Q: The target is a blue (type 1) copper domain-containing protein from a cyanobacterium: MVRAKTIVKSLLAVVALTGLAACQTELEVPNDAVSGDGTVDENVMLNTQPTISVAMNAEGREFSLDGDEEANPTLSVPQGSMVEVTFCSTGGTHDWVVDELNVATEQVSDGDECSTVQFTADQVGEFEYYCSVGNHREEGMVGVLIVE

The starting binder is a nanobody: QVQLQESGGGLVQPGGSLRLSCAASGFTFSGYAIGWFRQAPGKEREFVAASNWLGTYKNYADSVKGRFTISTDNAKNTVYLQMNSLNSGDTAVYYCAANNNYFDVTPDEGRYDYWGQGTQVTVSS

In silico complex, binder last:
């Protein structure tokens, strides 16, 4: 019966974000089964696929996690997670692209709204993420996404 | 309902060790960065350590580096704080907290969305 819109494991945050009434339809918490059974298993608490939220910025030829200075960081996420990348520019025009996963943000410029994309990290491996704008990739605007 | 529950606190002598645990109910830690904070009587709450679930990003306060270790156990949905070489300055209530931003191992307590009730650690001779 219940299904969660899992933009965020904010099913937990959804509980905390009950003020998002606009989308909040009807959810029931607390069990620990996975989807598929149980009638889709509302006897499950918030047993939705875990959502990994990543806040990524770009400036120059470097990506960085929000609040961190490391350039082009390696990102390790668990297999099976739903990953949501919120991508913003703090200088210049950039995007965030992972070819093997068929994921690409919109291009964003400094001062624009951020671009958000989601994908399921179901293939174990190491994948390049990069900026496709101009020659940024060739200039080293790349990093590694590890699904493990 | 989301709950974090710390355990493992208690009375310990200087130089001793304790391991704190934080278990979650109502959600799984696997999508979060998890932090430990502490508050001594009459003081502001301060950062101790944080890690994303996989342990690929970690941060420790300078006062605990080399003495405290944060770790996780996926099978038990549990985070640990191993505290060694304890001294009286480590006496505090210790809190576990979770941050929706998976890689955000910040000392800024305002970025943590969920908090436990705390467990008392007392170091006294």
């Amino acid at each position: 019966m219940v299904r969660a819109k899992t933009i965020v494991k904010s099913l937990l945050a959804v509980v905390a974000l009950t003020g998002l009434a606009a989308c909040q339809t009807e959810l029931e918490v607390p069990n620990d089964a996975v989807s598929g059974d149980g009638t889709v298993d509302e006897n499950v608490m918030l047993n939705t696929q875990p959502t990994i939220s990543v806040a990524m910025n770009a400036e120059g030829r470097e990506f960085s996690l929000d609040g961190d200075e490391e350039a082009n960081p390696t990102l390790s996420v668990p297999q099976g997670s739903m990953v949501e990348v919120t991508f913003c520019s703090t200088g210049g025009t950039h995007d965030w692209v992972v070819d093997e996963l068929n994921v690409a943000t919109e291009q964003v410029s400094d001062g624009d709204e951020c671009s958000t994309v989601q994908f399921t990290a179901d293939q174990v491996g190491e994948f390049e993420y990069y900026c496709s704008v101009g020659n940024h990739r060739e200039e080293g605007m790349v990093g590694v996404l590890i699904v493990e | 309902q989301v709950q974090l529950q710390e355990s493992g606190g208690g009375l310990v002598q200087p130089g001793g060790s304790l391991r704190l645990s934080c278990a979650a109910s109502g959600f799984t830690f696997s999508g979060y960065a998890i932090g430990w904070f502490r508050q001594a009587p009459g003081k502001e709450r301060e950062f101790v350590a944080a890690s994303n679930w996989l342990g690929t990003y970690k941060n420790y306060a300078d006062s605990v580096k080399g003495r405290f270790t944060i770790s996780t156990d996926n099978a038990k949905n549990t985070v640990y704080l191993q505290m060694n070489s304890l001294n009286s300055g480590d006496t505090a209530v210790y809190y576990c907290a979770a941050n929706n931003n998976y890689f955000d191992v910040t000392p800024d307590e305002g970025r943590y969305d969920y908090w436990g009730q705390g467990t008392q650690v007392t170091v006294s001779s």

How does it sit?

A: It rests mainly on target strands. In the binder's CDR3, F103 lies against target V54, L65, L75, S76 and V77, Y102 meets target I52 and S53, and R111 forms a salt bridge with target D66. From CDR2, L54, T56 and Y57 add packing. Numbering runs sequentially along each chain, without an antibody scheme. All structures and binding effects here are computed predictions, and none is a measurement.

Q: The first trial is L to F at position 54, where the CDR2 leucine touches target S76, V77 and P78. What happens?

A: It is expected to hurt. The variant has no reliable pose, so its contacts are unknown; the larger ring may fit poorly in this arrangement. The starting design remains the reference, the best so far.

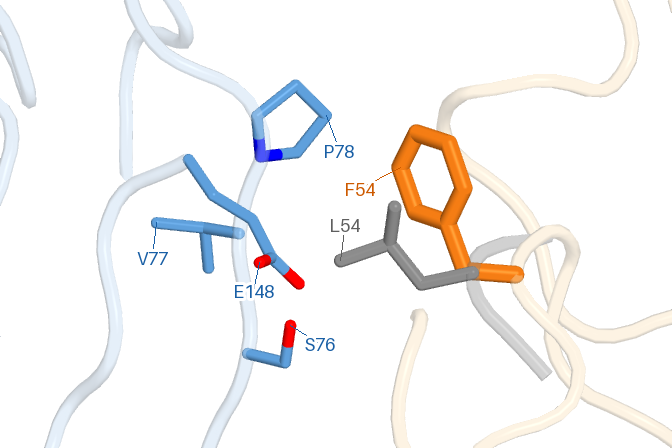
L to F at position 54 near target S76, V77, P78 and E148, with the old side chain gray, the new one orange and target residues blue. Each close-up shows one of several predicted models, with close polar atoms joined by dashes; a bond that most other predictions lack is treated as absent in the text.

Q: In CDR1, S30 grazes target P50 and I52. What about S to D at position 30?

A: Little change is expected, and the reference stays. The aspartate rests against target P50, which offers no partner for its charge.

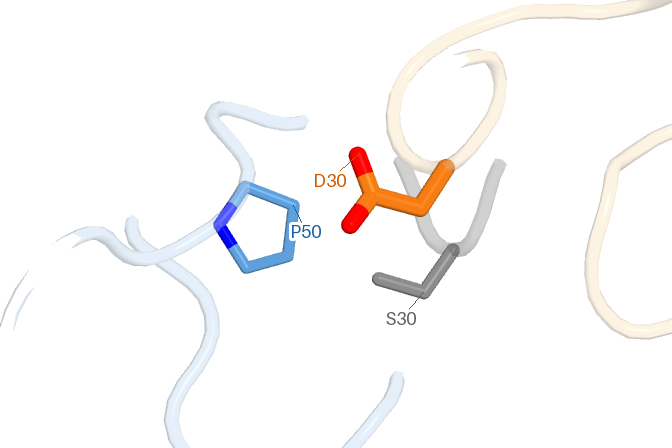
S to D at position 30, beside target P50.

Q: Neighbouring G31 brushes target T51 and I52. How does G to M at position 31 fare?

A: This substitution is expected to hurt, leaving the placement uncertain. The loop may need glycine's small size or flexibility.

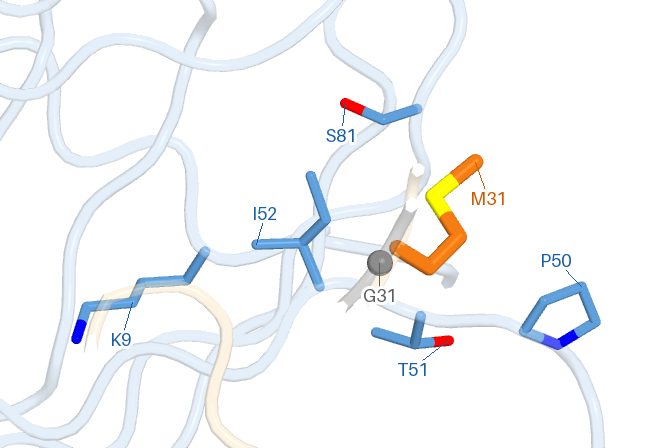
G to M at position 31, with target P50, T51 and I52.

Q: And Y to V at position 114, a CDR3 residue with no steady hold on the target?

A: It is expected to hurt, and no dependable pose emerges. Contacts don't explain this, though the tyrosine might support its own loop.

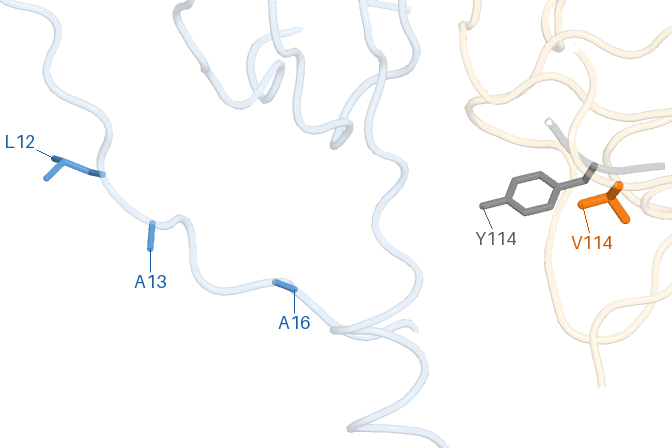
Y to V at position 114, with target L12, A13 and A16.

Q: What of F to Y at position 103, whose ring lies against target V54, L65, L75, S76 and V77?

A: The added hydroxyl is expected to hurt. The binder finds no convincing position, plausibly because burying a polar group in this largely hydrophobic patch is costly.

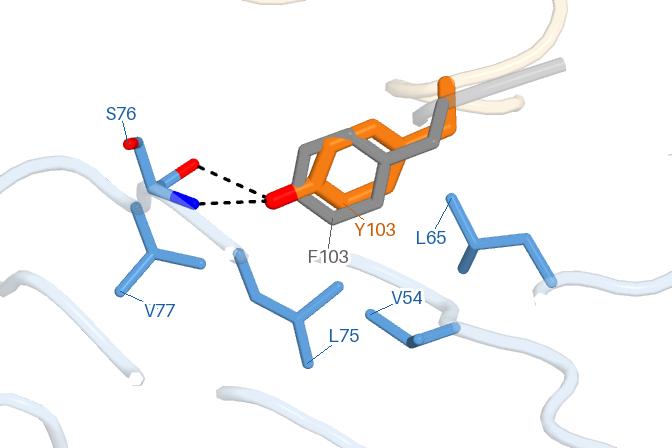
F to Y at position 103, among target V54, L65, L75, S76 and V77.

Q: Y32 in CDR1 makes no consistent target contact. What follows from Y to P at position 32?

A: Proline is expected to hurt, and the pose becomes unclear. It restricts the backbone and removes an amide hydrogen, so it may distort the loop.

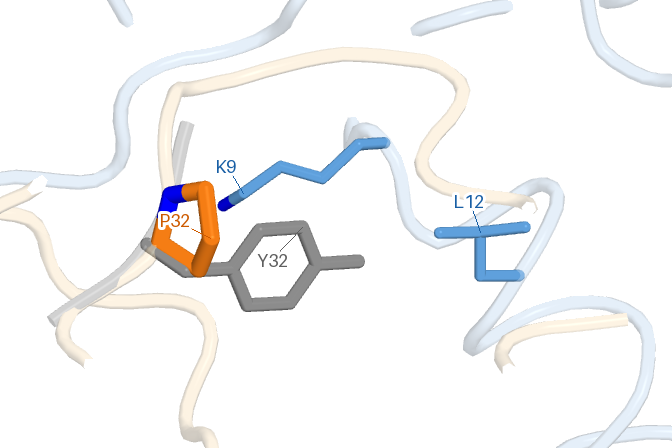
Y to P at position 32, overlaid on the earlier pose near target K9 and L12.

Q: Y102 leans on target I52 and makes a backbone-to-backbone hydrogen bond with target S53. How about Y to N at position 102?

A: That is expected to hurt, with no trustworthy pose. Asparagine has the same backbone groups, so the loss probably comes from the side chain. The reference is still the starting design.

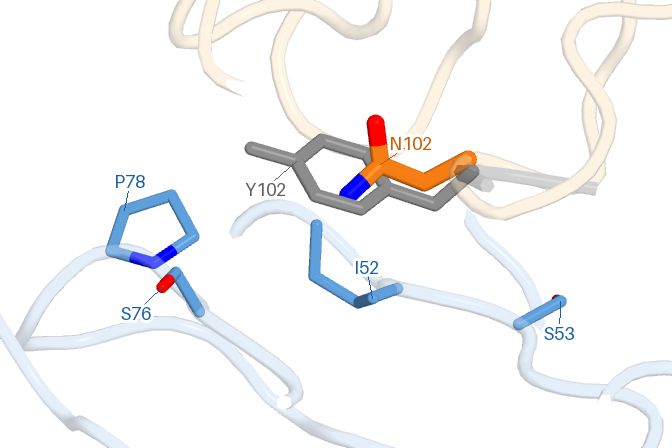
Y to N at position 102, overlaid on the earlier pose with target I52, S53, S76 and P78.

Q: In CDR2, Y57 touches target L65. What does Y to R at position 57 do?

A: It is expected to help. Arginine keeps the contact with target L65 and adds salt bridges to target D68 and E70. Its long chain can pack while its positive tip reaches this acidic loop, which likely explains the gain. The variant becomes the reference.

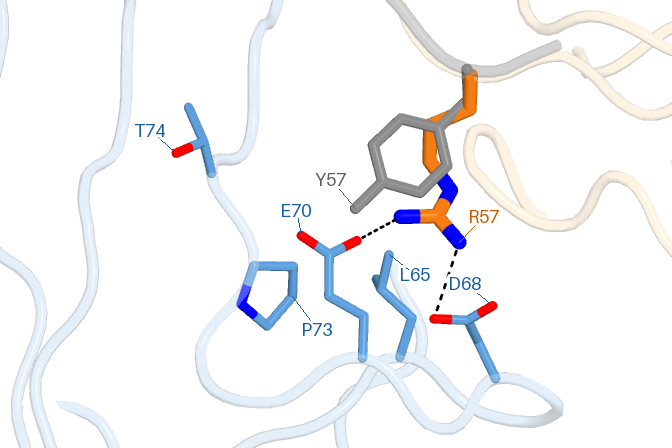
Y to R at position 57, with target L65, D68 and E70.

Q: Next is N to T at position 100, in CDR3, where asparagine only skims target S53. Does it matter?

A: The expected effect is neutral. Threonine skims the same serine, and binder L54 picks up a contact with target E148 without evident benefit. The reference keeps N100.

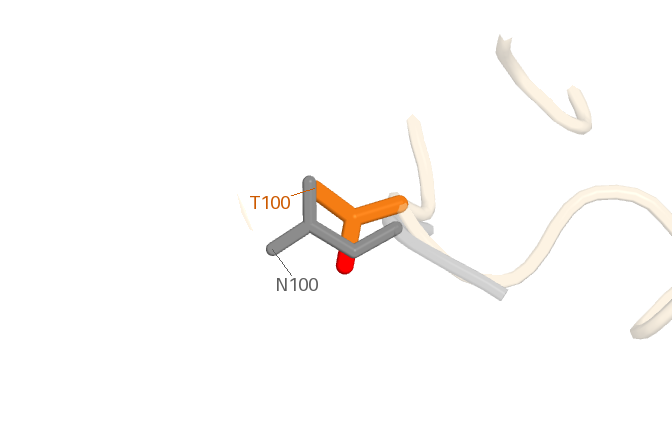
N to T at position 100, with no target residue close enough to draw.

Q: What about Y to V at position 102, replacing the tyrosine that meets target I52 and S53?

A: Valine is expected to hurt badly, and the binder has no settled placement. Hydrophobic character alone seems an inadequate replacement for tyrosine.

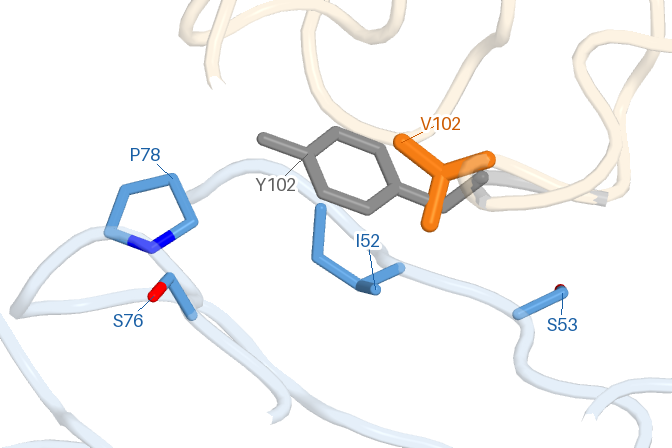
Y to V at position 102, overlaid on the earlier pose with target I52, S53, S76 and P78.

Q: With R57 present, L54 still touches target S76, V77 and P78. How does L to F at position 54 fare here?

A: This time it is expected to help. The pose shifts, and the phenylalanine rests on target P78, a pairing that suits aromatic rings. Only R57 distinguishes this from the first trial, so its salt bridges may anchor the binder while the ring settles. The new reference carries F54 and R57.

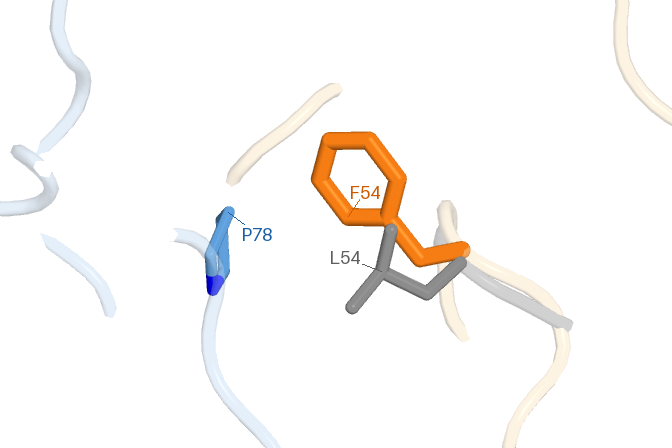
L to F at position 54 beside target P78, with the old binder overlaid on the new pose.

Q: And F to Y at position 103 on this reference, where the ring covers the same patch around target L65 and L75?

A: It is expected to hurt severely, again without a reliable pose. Seeing a loss in both backgrounds strengthens the inference that this patch disfavors a hydroxyl.

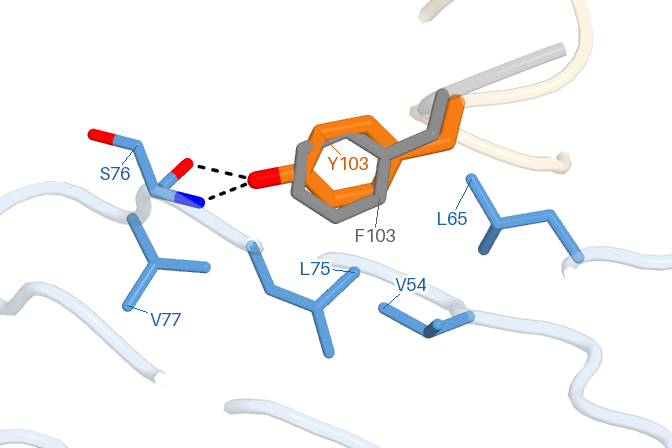
F to Y at position 103, with target V54, L65, L75, S76 and V77.

Q: In CDR3, N101 lightly touches target S53 and A55. What comes of N to Y at position 101?

A: Tyrosine is expected to help. The pose shifts, and the ring lies along target S53, V54 and A55, probably covering strand surface that asparagine hardly reaches. Y101 joins F54 and R57 in the reference.

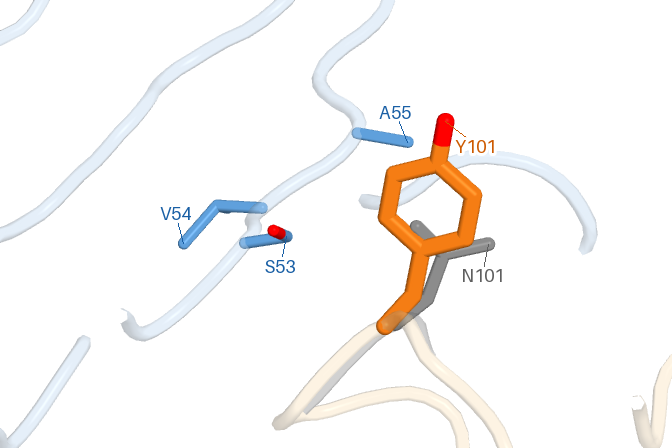
N to Y at position 101, with target S53, V54 and A55.

Q: What about Y to F at position 102, again at the contact with target I52 and S53?

A: Removing the hydroxyl is expected to hurt greatly. The pose shifts, yet phenylalanine keeps both the packing on target I52 and the backbone bond with target S53. Those contacts don't explain the loss; the hydroxyl may have a role they miss.

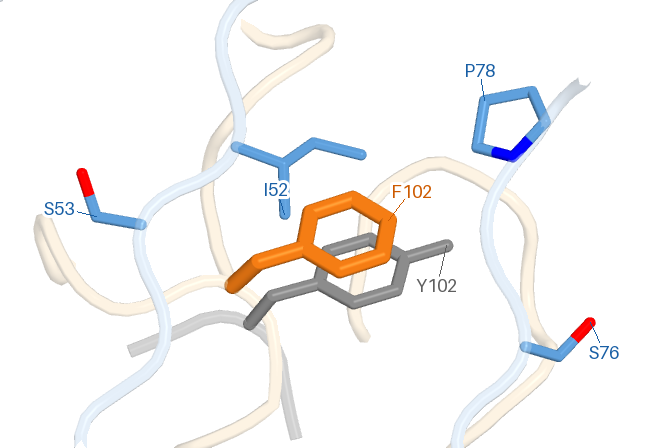
Y to F at position 102, with target I52, S53, S76 and P78.

Q: F54 sits on target P78. How does F to I at position 54 compare?

A: Isoleucine is expected to hurt. The binder shifts, residue 54 touches target S76 instead, and binder R111 loses a hydrogen bond to the backbone of target D66. The branched side chain may be a poor substitute for a flat ring against proline.

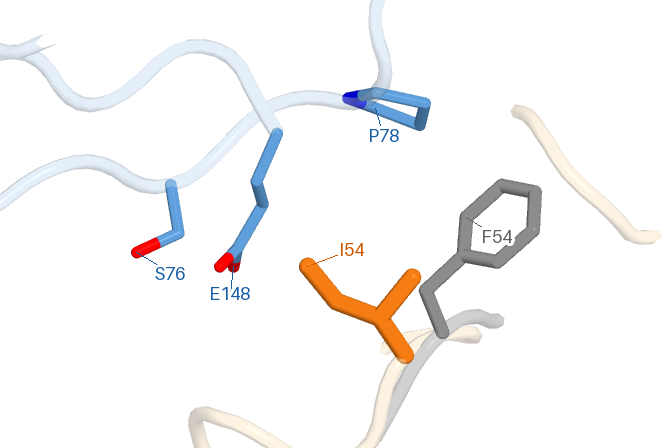
F to I at position 54, with target S76, P78 and E148.

Q: Which design is best overall?

A: The one carrying F54, R57 and Y101. Its predicted binding is far better than the start's, though confidence in the modelled interface is moderate.

Its sequence is: QVQLQESGGGLVQPGGSLRLSCAASGFTFSGYAIGWFRQAPGKEREFVAASNWFGTRKNYADSVKGRFTISTDNAKNTVYLQMNSLNSGDTAVYYCAANNYYFDVTPDEGRYDYWGQGTQVTVSS

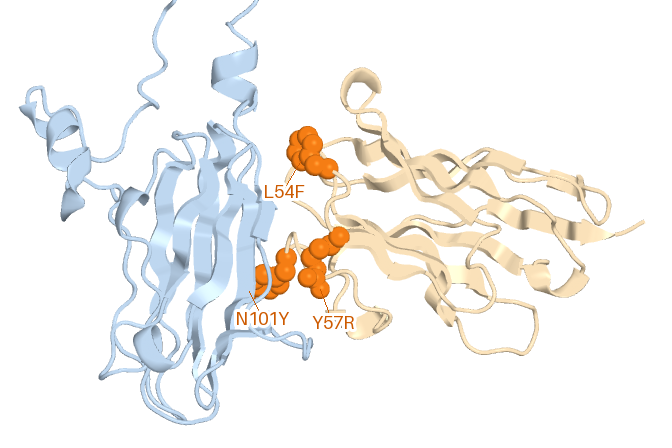
The final complex, with the target pale blue, the binder pale orange and side chains that differ from the start as orange spheres.

Q: What does this target want from a binder?

A: The predictions favor aromatic CDR3 residues over the target's strands: Y101 along target S53 to A55, Y102 on target I52 with its backbone bonded to target S53, and F103 in the hydrophobic patch. They favor positive charge facing the acidic loop, with R57 reaching target D68 and E70 and R111 holding target D66. In CDR2, T56 packs against target S76, and phenylalanine at 54 suits target P78, with a benefit seen only once R57 is present.

They disfavor a hydroxyl at binder position 103, asparagine, valine or phenylalanine at 102, and isoleucine in place of F54. Methionine at 31, proline at 32 and valine at 114 also fare poorly, so a residue with little target contact is not necessarily free to change.